# Reading a minibinder's interface with a plasmid stabilization protein

The starting design is a 93-residue minibinder modelled against a plasmid stabilization protein from Flavobacteriaceae. Its first two helices lie against a helical face of the target, while its third strand pairs with a target strand.

Target: MVKVIWRKGALDHLNKNYNHIKKDSLQSANKVRDTIFDMAEALKDQPTIYPLDKYRKNNKGDIRAFEKFSLRVAYQVTKTEIRIIRVRHTSRDPLDY

Starting binder: SKDKALYLALLFINGYKSLGGEKTPKMDKILENNAEKILESGAYEEIKDENYAWLIKYKGKKVGLEKGKKDEEVKFPVTDDLKELVKEIVKNN

The two are predicted to dock like this:
């Protein structure tokens, strides 16, 4: 069964986004965090539903990304895992990685 | 430490959904408040376990974040103990 695993840096960025939004609205902060977390967890059932990440240099066909609430979430698909590797704001200049 | 309340809240939300719970703003607030209260109260014991990045024991039940295959990776497991804690939270609210 495929498992969803979070890289700590990606999770930290999700938490930073949560704390930033929380300053204005706890309800909005919860909605964004929970939605992103739920979309990531659902990838175990549909790992290739989103396109390959165009910002990933030398992408070997295994790094994909989705965008929601101005966040871009990149993940790697392996035989046994969905690895959440990057969370970034889409309003910033995207950097290749 | 400071992010642990968020991690515990996400564990509770995961457990609630696994029990078939309907996600509502009221229930989200209840689960988050209980996660914060547990950690603020100090009424839990942190436990070392080779398979966990962070593990606590609260009311005889163990909940926490499992380690992934690589350093700095974590998983949010849904365990029987987590489900039991979530059931108690829902019952008391």
């Amino acid at each position: 069964m495929v498992k969803v695993i979070w890289r700590k840096g990606a999770l930290d960025h999700l938490n930073k986004n949560y704390n930033h939004i929380k300053k204005d609205s706890l309800q909005s902060a919860n909605k964004v965090r929970d939605t992103i977390f739920d979309m990531a967890e659902a990838l175990k059932d549909q790992p290739t539903i989103y396109p390959l990440d165009k910002y990933r240099k030398n992408n070997k066909g295994d790094i994909r990304a989705f965008e929601k609430f101005s966040l871009r979430v990149a993940y790697q698909v392996t035989k046994t895992e969905i690895r959440i590797i990057r969370v970034r704001h889409t309003s910033r200049d995207p950097l290749d990685y | 430490s400071k992010d642990k309340a968020l991690y515990l809240a996400l564990l509770f939300i995961n457990g609630y959904k696994s029990l078939g719970g309907e996600k509502t703003p009221k229930m989200d607030k209840i689960l988050e408040n209980n996660a914060e209260k547990i950690l603020e109260s100090g009424a839990y014991e942190e436990i070392k376990d080779e398979n966990y990045a962070w593990l606590i024991k609260y009311k005889g039940k163990k909940v926490g974040l499992e380690k992934g295959k690589k350093d700095e990776e974590v998983k949010f497991p849904v365990t029987d103990d987590l489900k039991e804690l979530v059931k108690e939270i829902v019952k008391n609210n």

Binder Leu10 and Phe76 both rest on target Phe37, and the backbones of binder Glu72 and Val74 hydrogen-bond to those of target Lys8 and Trp6. Salt bridges surround these contacts.

Nothing here is measured: every structure and outcome is a computed prediction. Each round mutates the current lead, the best design so far, and is compared with it.

## Round 1: Phe76Lys

Binder Phe76, in the loop after strand 3, nestles against target Trp6, Leu11 and Phe37. Is binding tighter or looser after Phe76Lys?

Result: Much looser, by prediction, and the starting design stays. No reliable pose emerges, probably because a charged side chain is a poor substitute for a ring in this hydrophobic patch.

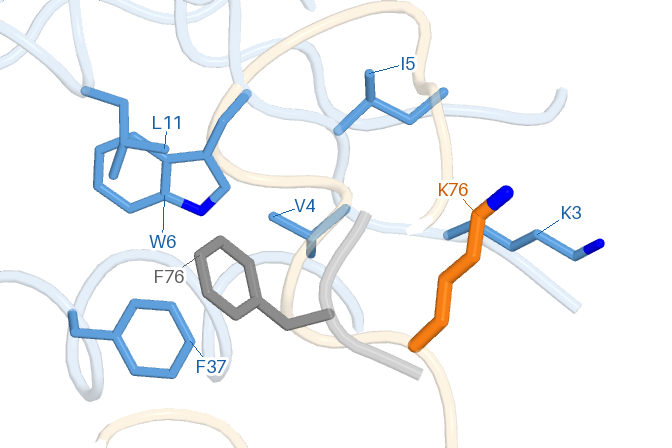
Phe76Lys overlaid on the earlier pose, with the old side chain gray, the new one orange and target residues, including Trp6, Leu11 and Phe37, blue. Each close-up shows one of several predicted models, with close polar atoms joined by dashes; the description keeps to bonds found in a majority of the models.

## Round 2: Asn14Lys, Asp28Ser and Glu72Ala

In the binder, Asn14 of helix 1 touches target Phe37, Asp28 of helix 2 lies near the like-charged target Asp34, and loop residue Glu72 shares a backbone hydrogen bond with target Lys8. How would you rate these mutations together?

Result: Strongly beneficial in the prediction, making this the current lead. Lys14 still touches target Phe37 and adds a salt bridge to target Glu41, Ser28 hydrogen-bonds to target Asp34, and Ala72 keeps the backbone bond. Binder Lys23 loses its salt bridge to Asp34. Better charge matching plausibly explains the gain, but no single mutation can be credited.

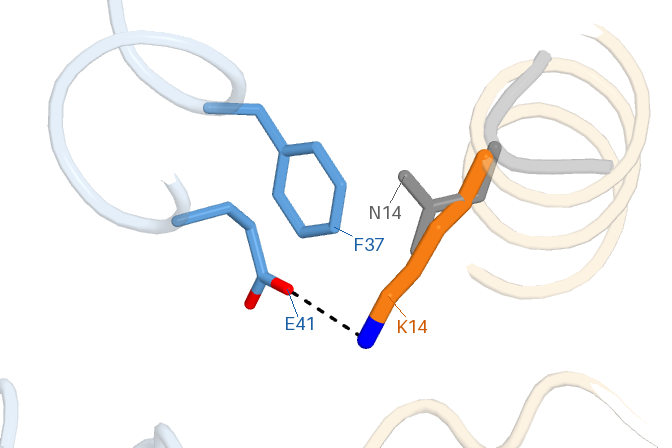
Asn14Lys beside target Phe37 and Glu41.

## Round 3: Lys69Leu

Binder loop residue Lys69 leans on target Glu81 and forms a salt bridge with it. Does the Lys69Leu variant bind more tightly or more loosely than the current lead?

Result: Far more loosely, as computed, so lysine stays. The variant cannot be placed on the target with confidence. A purely hydrophobic side chain may be ill suited to this spot beside a carboxylate.

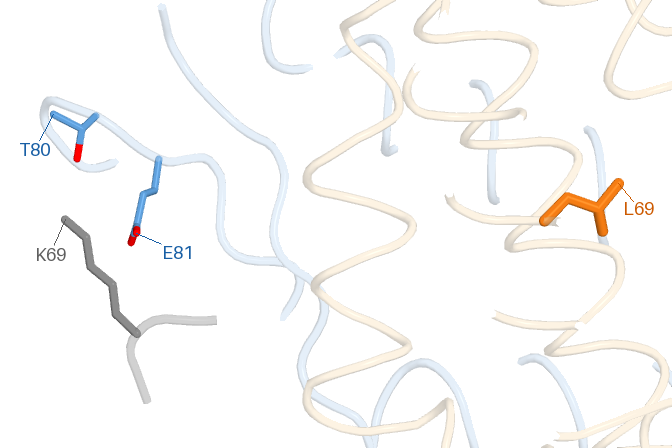
Lys69Leu overlaid on the earlier pose, near target Thr80 and Glu81.

## Round 4: Val74Ser

Val74, in binder strand 3, pairs its backbone with target Trp6 and touches target Lys8. Tighter or looser after Val74Ser?

Result: Predicted binding is much looser, and valine is retained. The model finds no dependable arrangement for the complex. Serine could make the same backbone bond, so the loss may reflect valine's nonpolar bulk and its preference for strands.

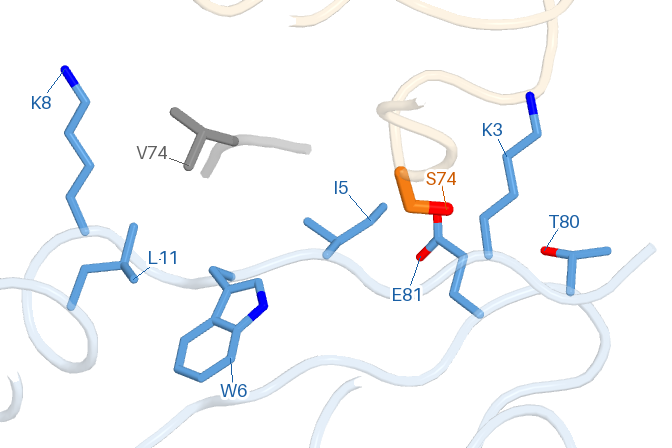
Val74Ser overlaid on the earlier pose, near target Ile5, Trp6, Lys8 and Leu11.

## Round 5: Tyr7Phe, Glu32Val and Lys69His

Binder Tyr7, in helix 1, touches target Leu11. Binder Glu32, in helix 2, hydrogen-bonds to target Tyr18 and Asn30 and forms a salt bridge with target Arg33, while binder Lys69 pairs with target Glu81. How does this combination rate?

Result: Most likely neutral, by prediction, so the current lead stands. Phe7 keeps the Leu11 contact, but Val32 and His69 only graze the target, and binder Lys23 settles against target Asp34. The lost polar contacts may be dispensable, or the mutations may offset one another.

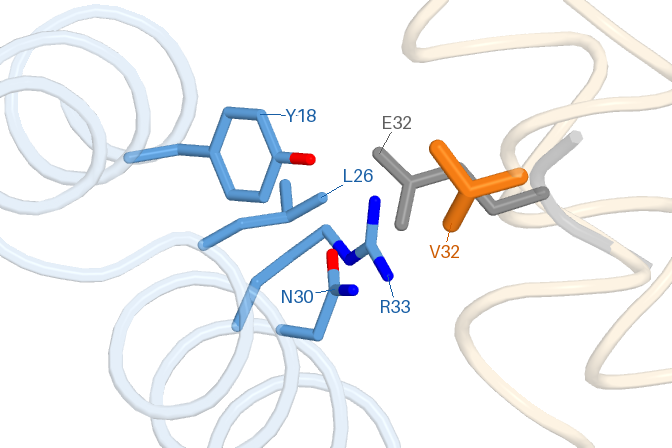
Glu32Val with target Tyr18, Asn30 and Arg33.

## Round 6: Tyr7Trp

The ring of binder Tyr7 rests on target Leu11. Would Tyr7Trp hold the target more tightly or more loosely?

Result: Neither; it is expected to bind about as well, and tyrosine stays. Trp7 touches the same leucine, suggesting that a larger ring finds little more to grip.

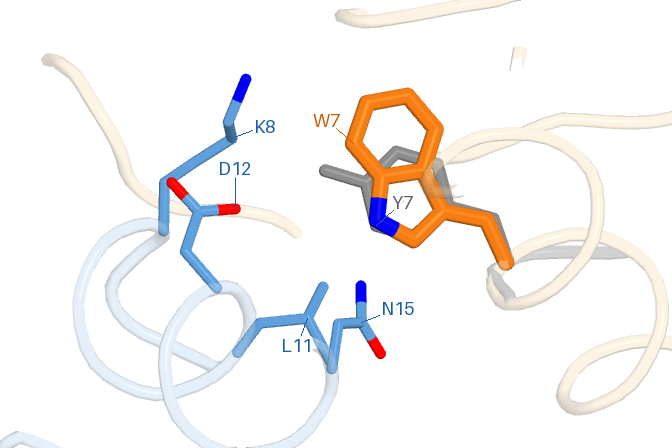
Tyr7Trp with target Lys8, Leu11, Asp12 and Asn15.

## Round 7: Glu73Arg

Glu73, in binder strand 3, lies against target Ile5 and forms a salt bridge with target Arg83. Tighter or looser after Glu73Arg?

Result: Far looser in the model, and the mutation is dropped. Arg73 touches target Ile5 and Arg83 but brings positive charge close to both Arg83 and target Arg7. Binder Lys69 also loses its hold on target Glu81. Trading attraction for repulsion is the likely cause.

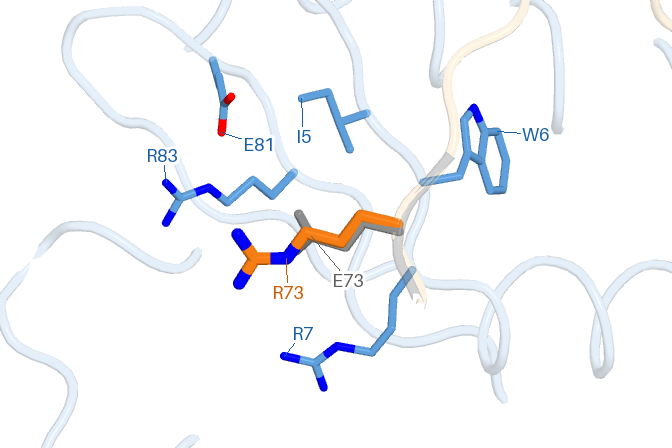
Glu73Arg with target Ile5, Arg7, Glu81 and Arg83.

## Round 8: Ala72Asp

Binder Ala72, in the loop before strand 3, makes a backbone hydrogen bond with target Lys8. How would you rate Ala72Asp?

Result: Beneficial, as predicted binding improves, and it joins the current lead. Asp72 keeps the same bond. Elsewhere, binder Lys23 gains packing on target Asp34 and a hydrogen bond to its backbone, while binder Lys70 lifts off target Arg83. Negative charge may suit the nearby target Arg7 and Lys8, though the direct contacts do not explain the gain.

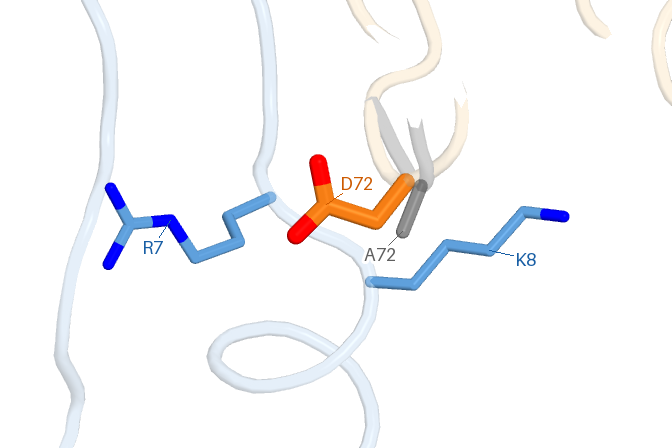
Ala72Asp beside target Arg7 and Lys8.

## Round 9: Lys17Asp

Lys17, in binder helix 1, touches target Asp38 and forms a salt bridge with it. Does Lys17Asp bind more tightly or more loosely than the current lead?

Result: Neither; modelled binding is about the same, and lysine stays. Asp17 faces the like charge of target Asp38, and binder Lys23 loses its contacts with target Asp34. The contacts do not account for this tolerance, although solvent may screen the charges.

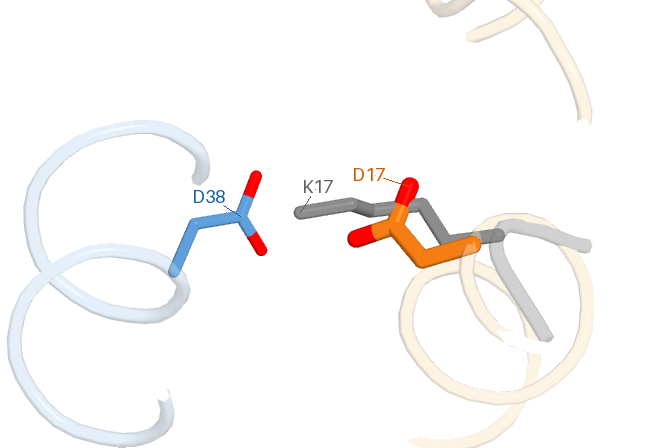
Lys17Asp beside target Asp38.

## Round 10: Leu10Tyr

Leu10, in binder helix 1, sits against target Arg33 and Phe37. Tighter or looser after Leu10Tyr?

Result: Much looser, the prediction says, so leucine remains. Tyr10 keeps both contacts and hydrogen-bonds to target Asn15. However, binder Leu6 loses target Arg33, and binder Lys14 loses target Phe37 and its salt bridge to target Glu41. The bulkier ring probably pushes its neighbours out of position.

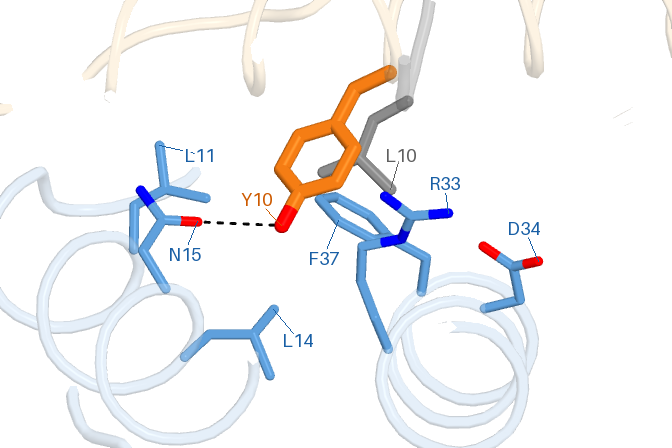
Leu10Tyr with target Asn15, Arg33 and Phe37.

## Round 11: Lys2Ser

Lys2, in the binder's N-terminal loop, only brushes target Asn15 and Asn19. How does Lys2Ser rate?

Result: Beneficial, as computed, and it is carried forward. Ser2 hydrogen-bonds to target Asn15 through both backbone and side chain, and binder Ile13 now meets target Asp34. A short polar residue seems to fit where the long lysine contributes little.

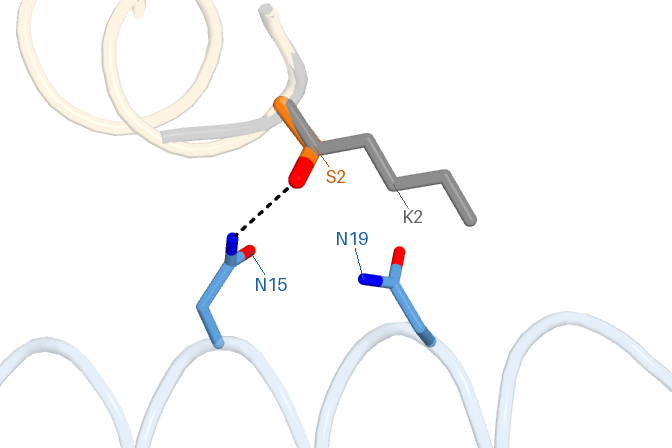
Lys2Ser beside target Asn15 and Asn19.

## Round 12: Asp72Arg

In the current lead, binder Asp72 has a salt bridge to target Arg7 as well as its backbone bond to target Lys8. Would Asp72Arg bind more tightly or more loosely?

Result: Neither; predicted binding is about equal, and aspartate stays. Arg72 gives up the salt bridge but keeps the backbone bond, and binder Lys70 regains contact with target Arg83. Charge alone therefore seems unlikely to explain aspartate's advantage over alanine.

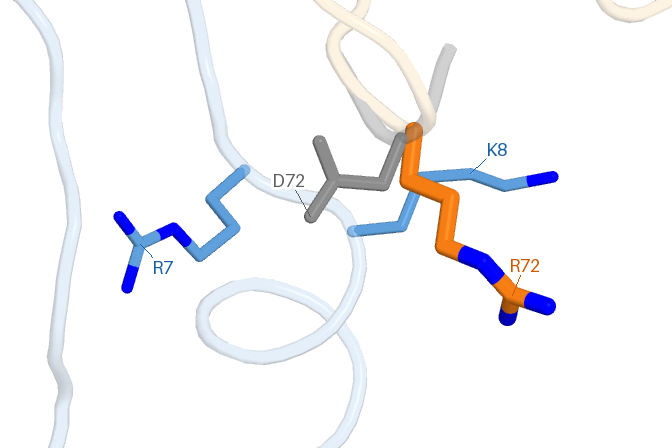
Asp72Arg beside target Arg7 and Lys8.

## Round 13: Ser28Asn

Ser28, in binder helix 2, hydrogen-bonds to target Asp34. Tighter or looser after Ser28Asn?

Result: Looser, by prediction, so serine is kept. Asn28 makes the bond too, but binder Ile13, Lys14 and Lys17 lose their packing against target Asp34, Glu41 and Asp38, respectively. Accommodating the larger amide may nudge helix 1 away.

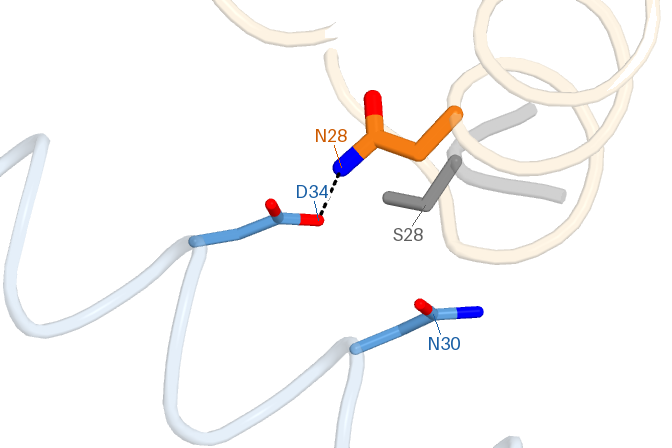
Ser28Asn beside target Asn30 and Asp34.

## Round 14: Glu32Thr

Glu32, in binder helix 2, now hydrogen-bonds to target Tyr18 and forms a salt bridge with target Arg33. How would you rate Glu32Thr?

Result: Beneficial in the model, and the variant becomes the current lead. Thr32 replaces those contacts with a hydrogen bond to Arg33, and binder Tyr7 regains contact with target Leu11. A compact polar side chain may let the helices seat better. The similarly sized valine of round 5 cannot make this bond, though its companion mutations blur the comparison.

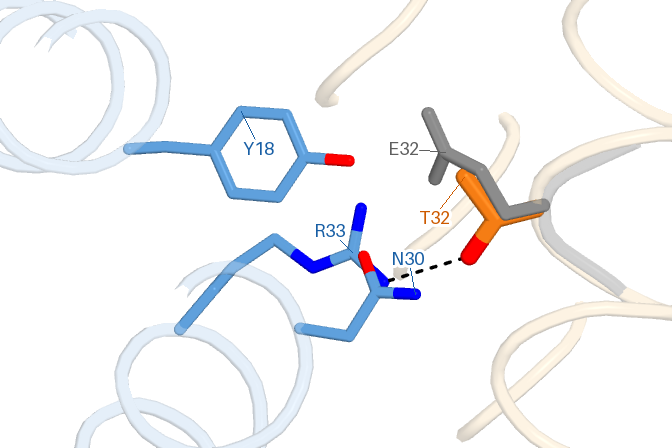
Glu32Thr with target Tyr18, Asn30 and Arg33.

## Round 15: Asp3Glu

Asp3, in binder helix 1, makes only glancing contact with target Asn15. Does Asp3Glu bind more tightly or more loosely than the current lead?

Result: Neither; it is predicted to bind about as well and is not adopted. Glu3 approaches the like-charged target Asp12, apparently at little cost.

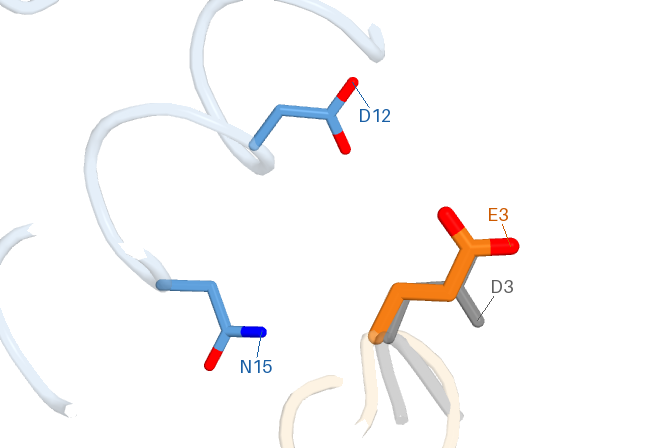
Asp3Glu beside target Asp12 and Asn15.

## Round 16: Lys69Asn

Binder Lys69 still reaches from its loop to touch target Glu81 and form a salt bridge. Tighter or looser after Lys69Asn?

Result: Neither, really, as modelled, so lysine stays. Asn69 hydrogen-bonds to Glu81. Alongside the leucine and histidine variants, this suggests that polarity matters more here than the salt bridge itself.

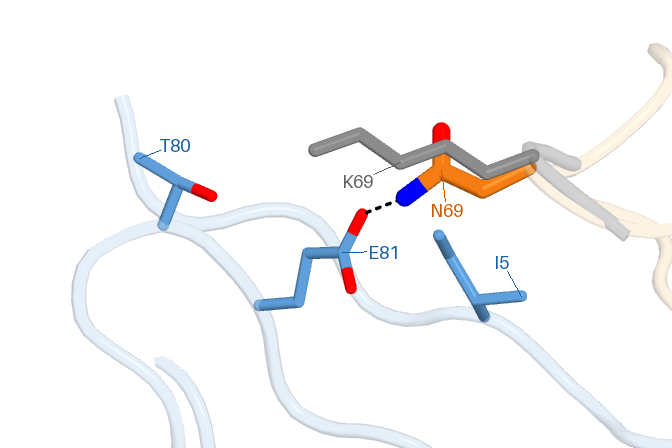
Lys69Asn with target Ile5, Thr80 and Glu81.

## Round 17: Lys75Arg

Lys75, in binder strand 3, lies against target Ile5. How does Lys75Arg rate?

Result: Most likely neutral, by prediction, leaving the current lead unchanged. Arg75 keeps the Ile5 contact and also touches target Lys3, where added packing and like-charge repulsion may cancel.

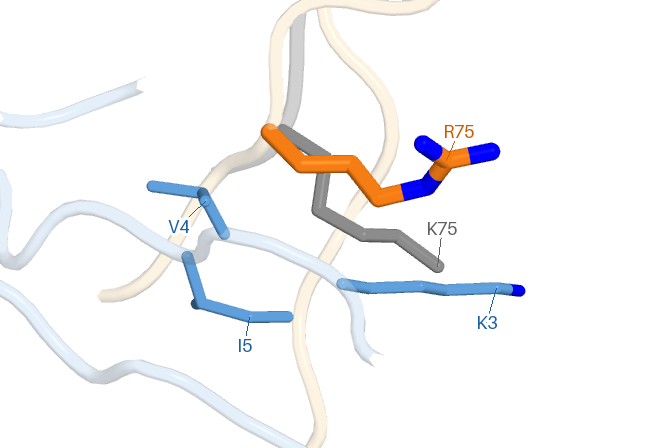
Lys75Arg with target Lys3, Val4 and Ile5.

## What this target wants from a binder

The best design is the round 14 variant: SSDKALYLALLFIKGYKSLGGEKTPKMSKILTNNAEKILESGAYEEIKDENYAWLIKYKGKKVGLEKGKKDDEVKFPVTDDLKELVKEIVKNN

It carries Lys2Ser, Asn14Lys, Asp28Ser, Glu32Thr and Glu72Asp, and is predicted to bind far better than the start, with a confidently modelled interface.

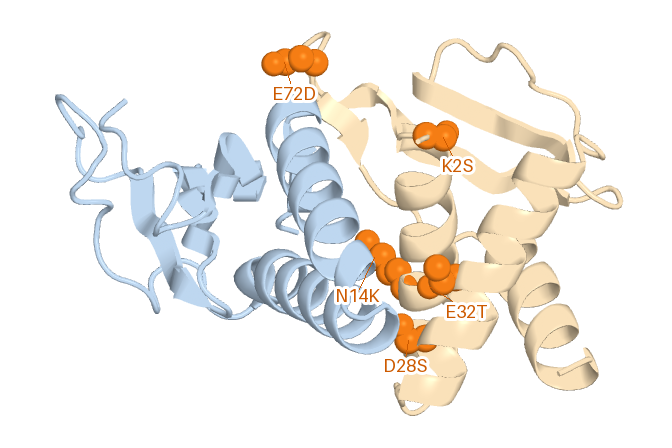
The whole final complex, with the target pale blue, the binder pale orange and side chains that differ from the start as orange spheres.

The predictions favor a hydrophobic centre, with binder Phe76 against target Trp6, Leu11 and Phe37, and a leucine-sized residue at binder position 10. Along the paired strand, they favor valine at binder position 74, an acid at 73 facing target Arg83, and a polar residue at nearby 69 facing target Glu81.

On the helical face, they favor small hydroxyl side chains at binder positions 2, 28 and 32, near target Asn15, Asp34 and Arg33, although Ser2's hydrogen bonds do not appear in the final model. Binder Lys14 complements target Glu41, but its contribution is never isolated. Binder positions 3, 7, 17 and 75 tolerate the mutations tried, and position 72 does about as well with arginine as with aspartate.

The changes to avoid, according to these predictions, are charge in the hydrophobic patch at binder position 76, positive charge at 73, serine at 74, leucine at 69 and extra bulk at 10 or 28.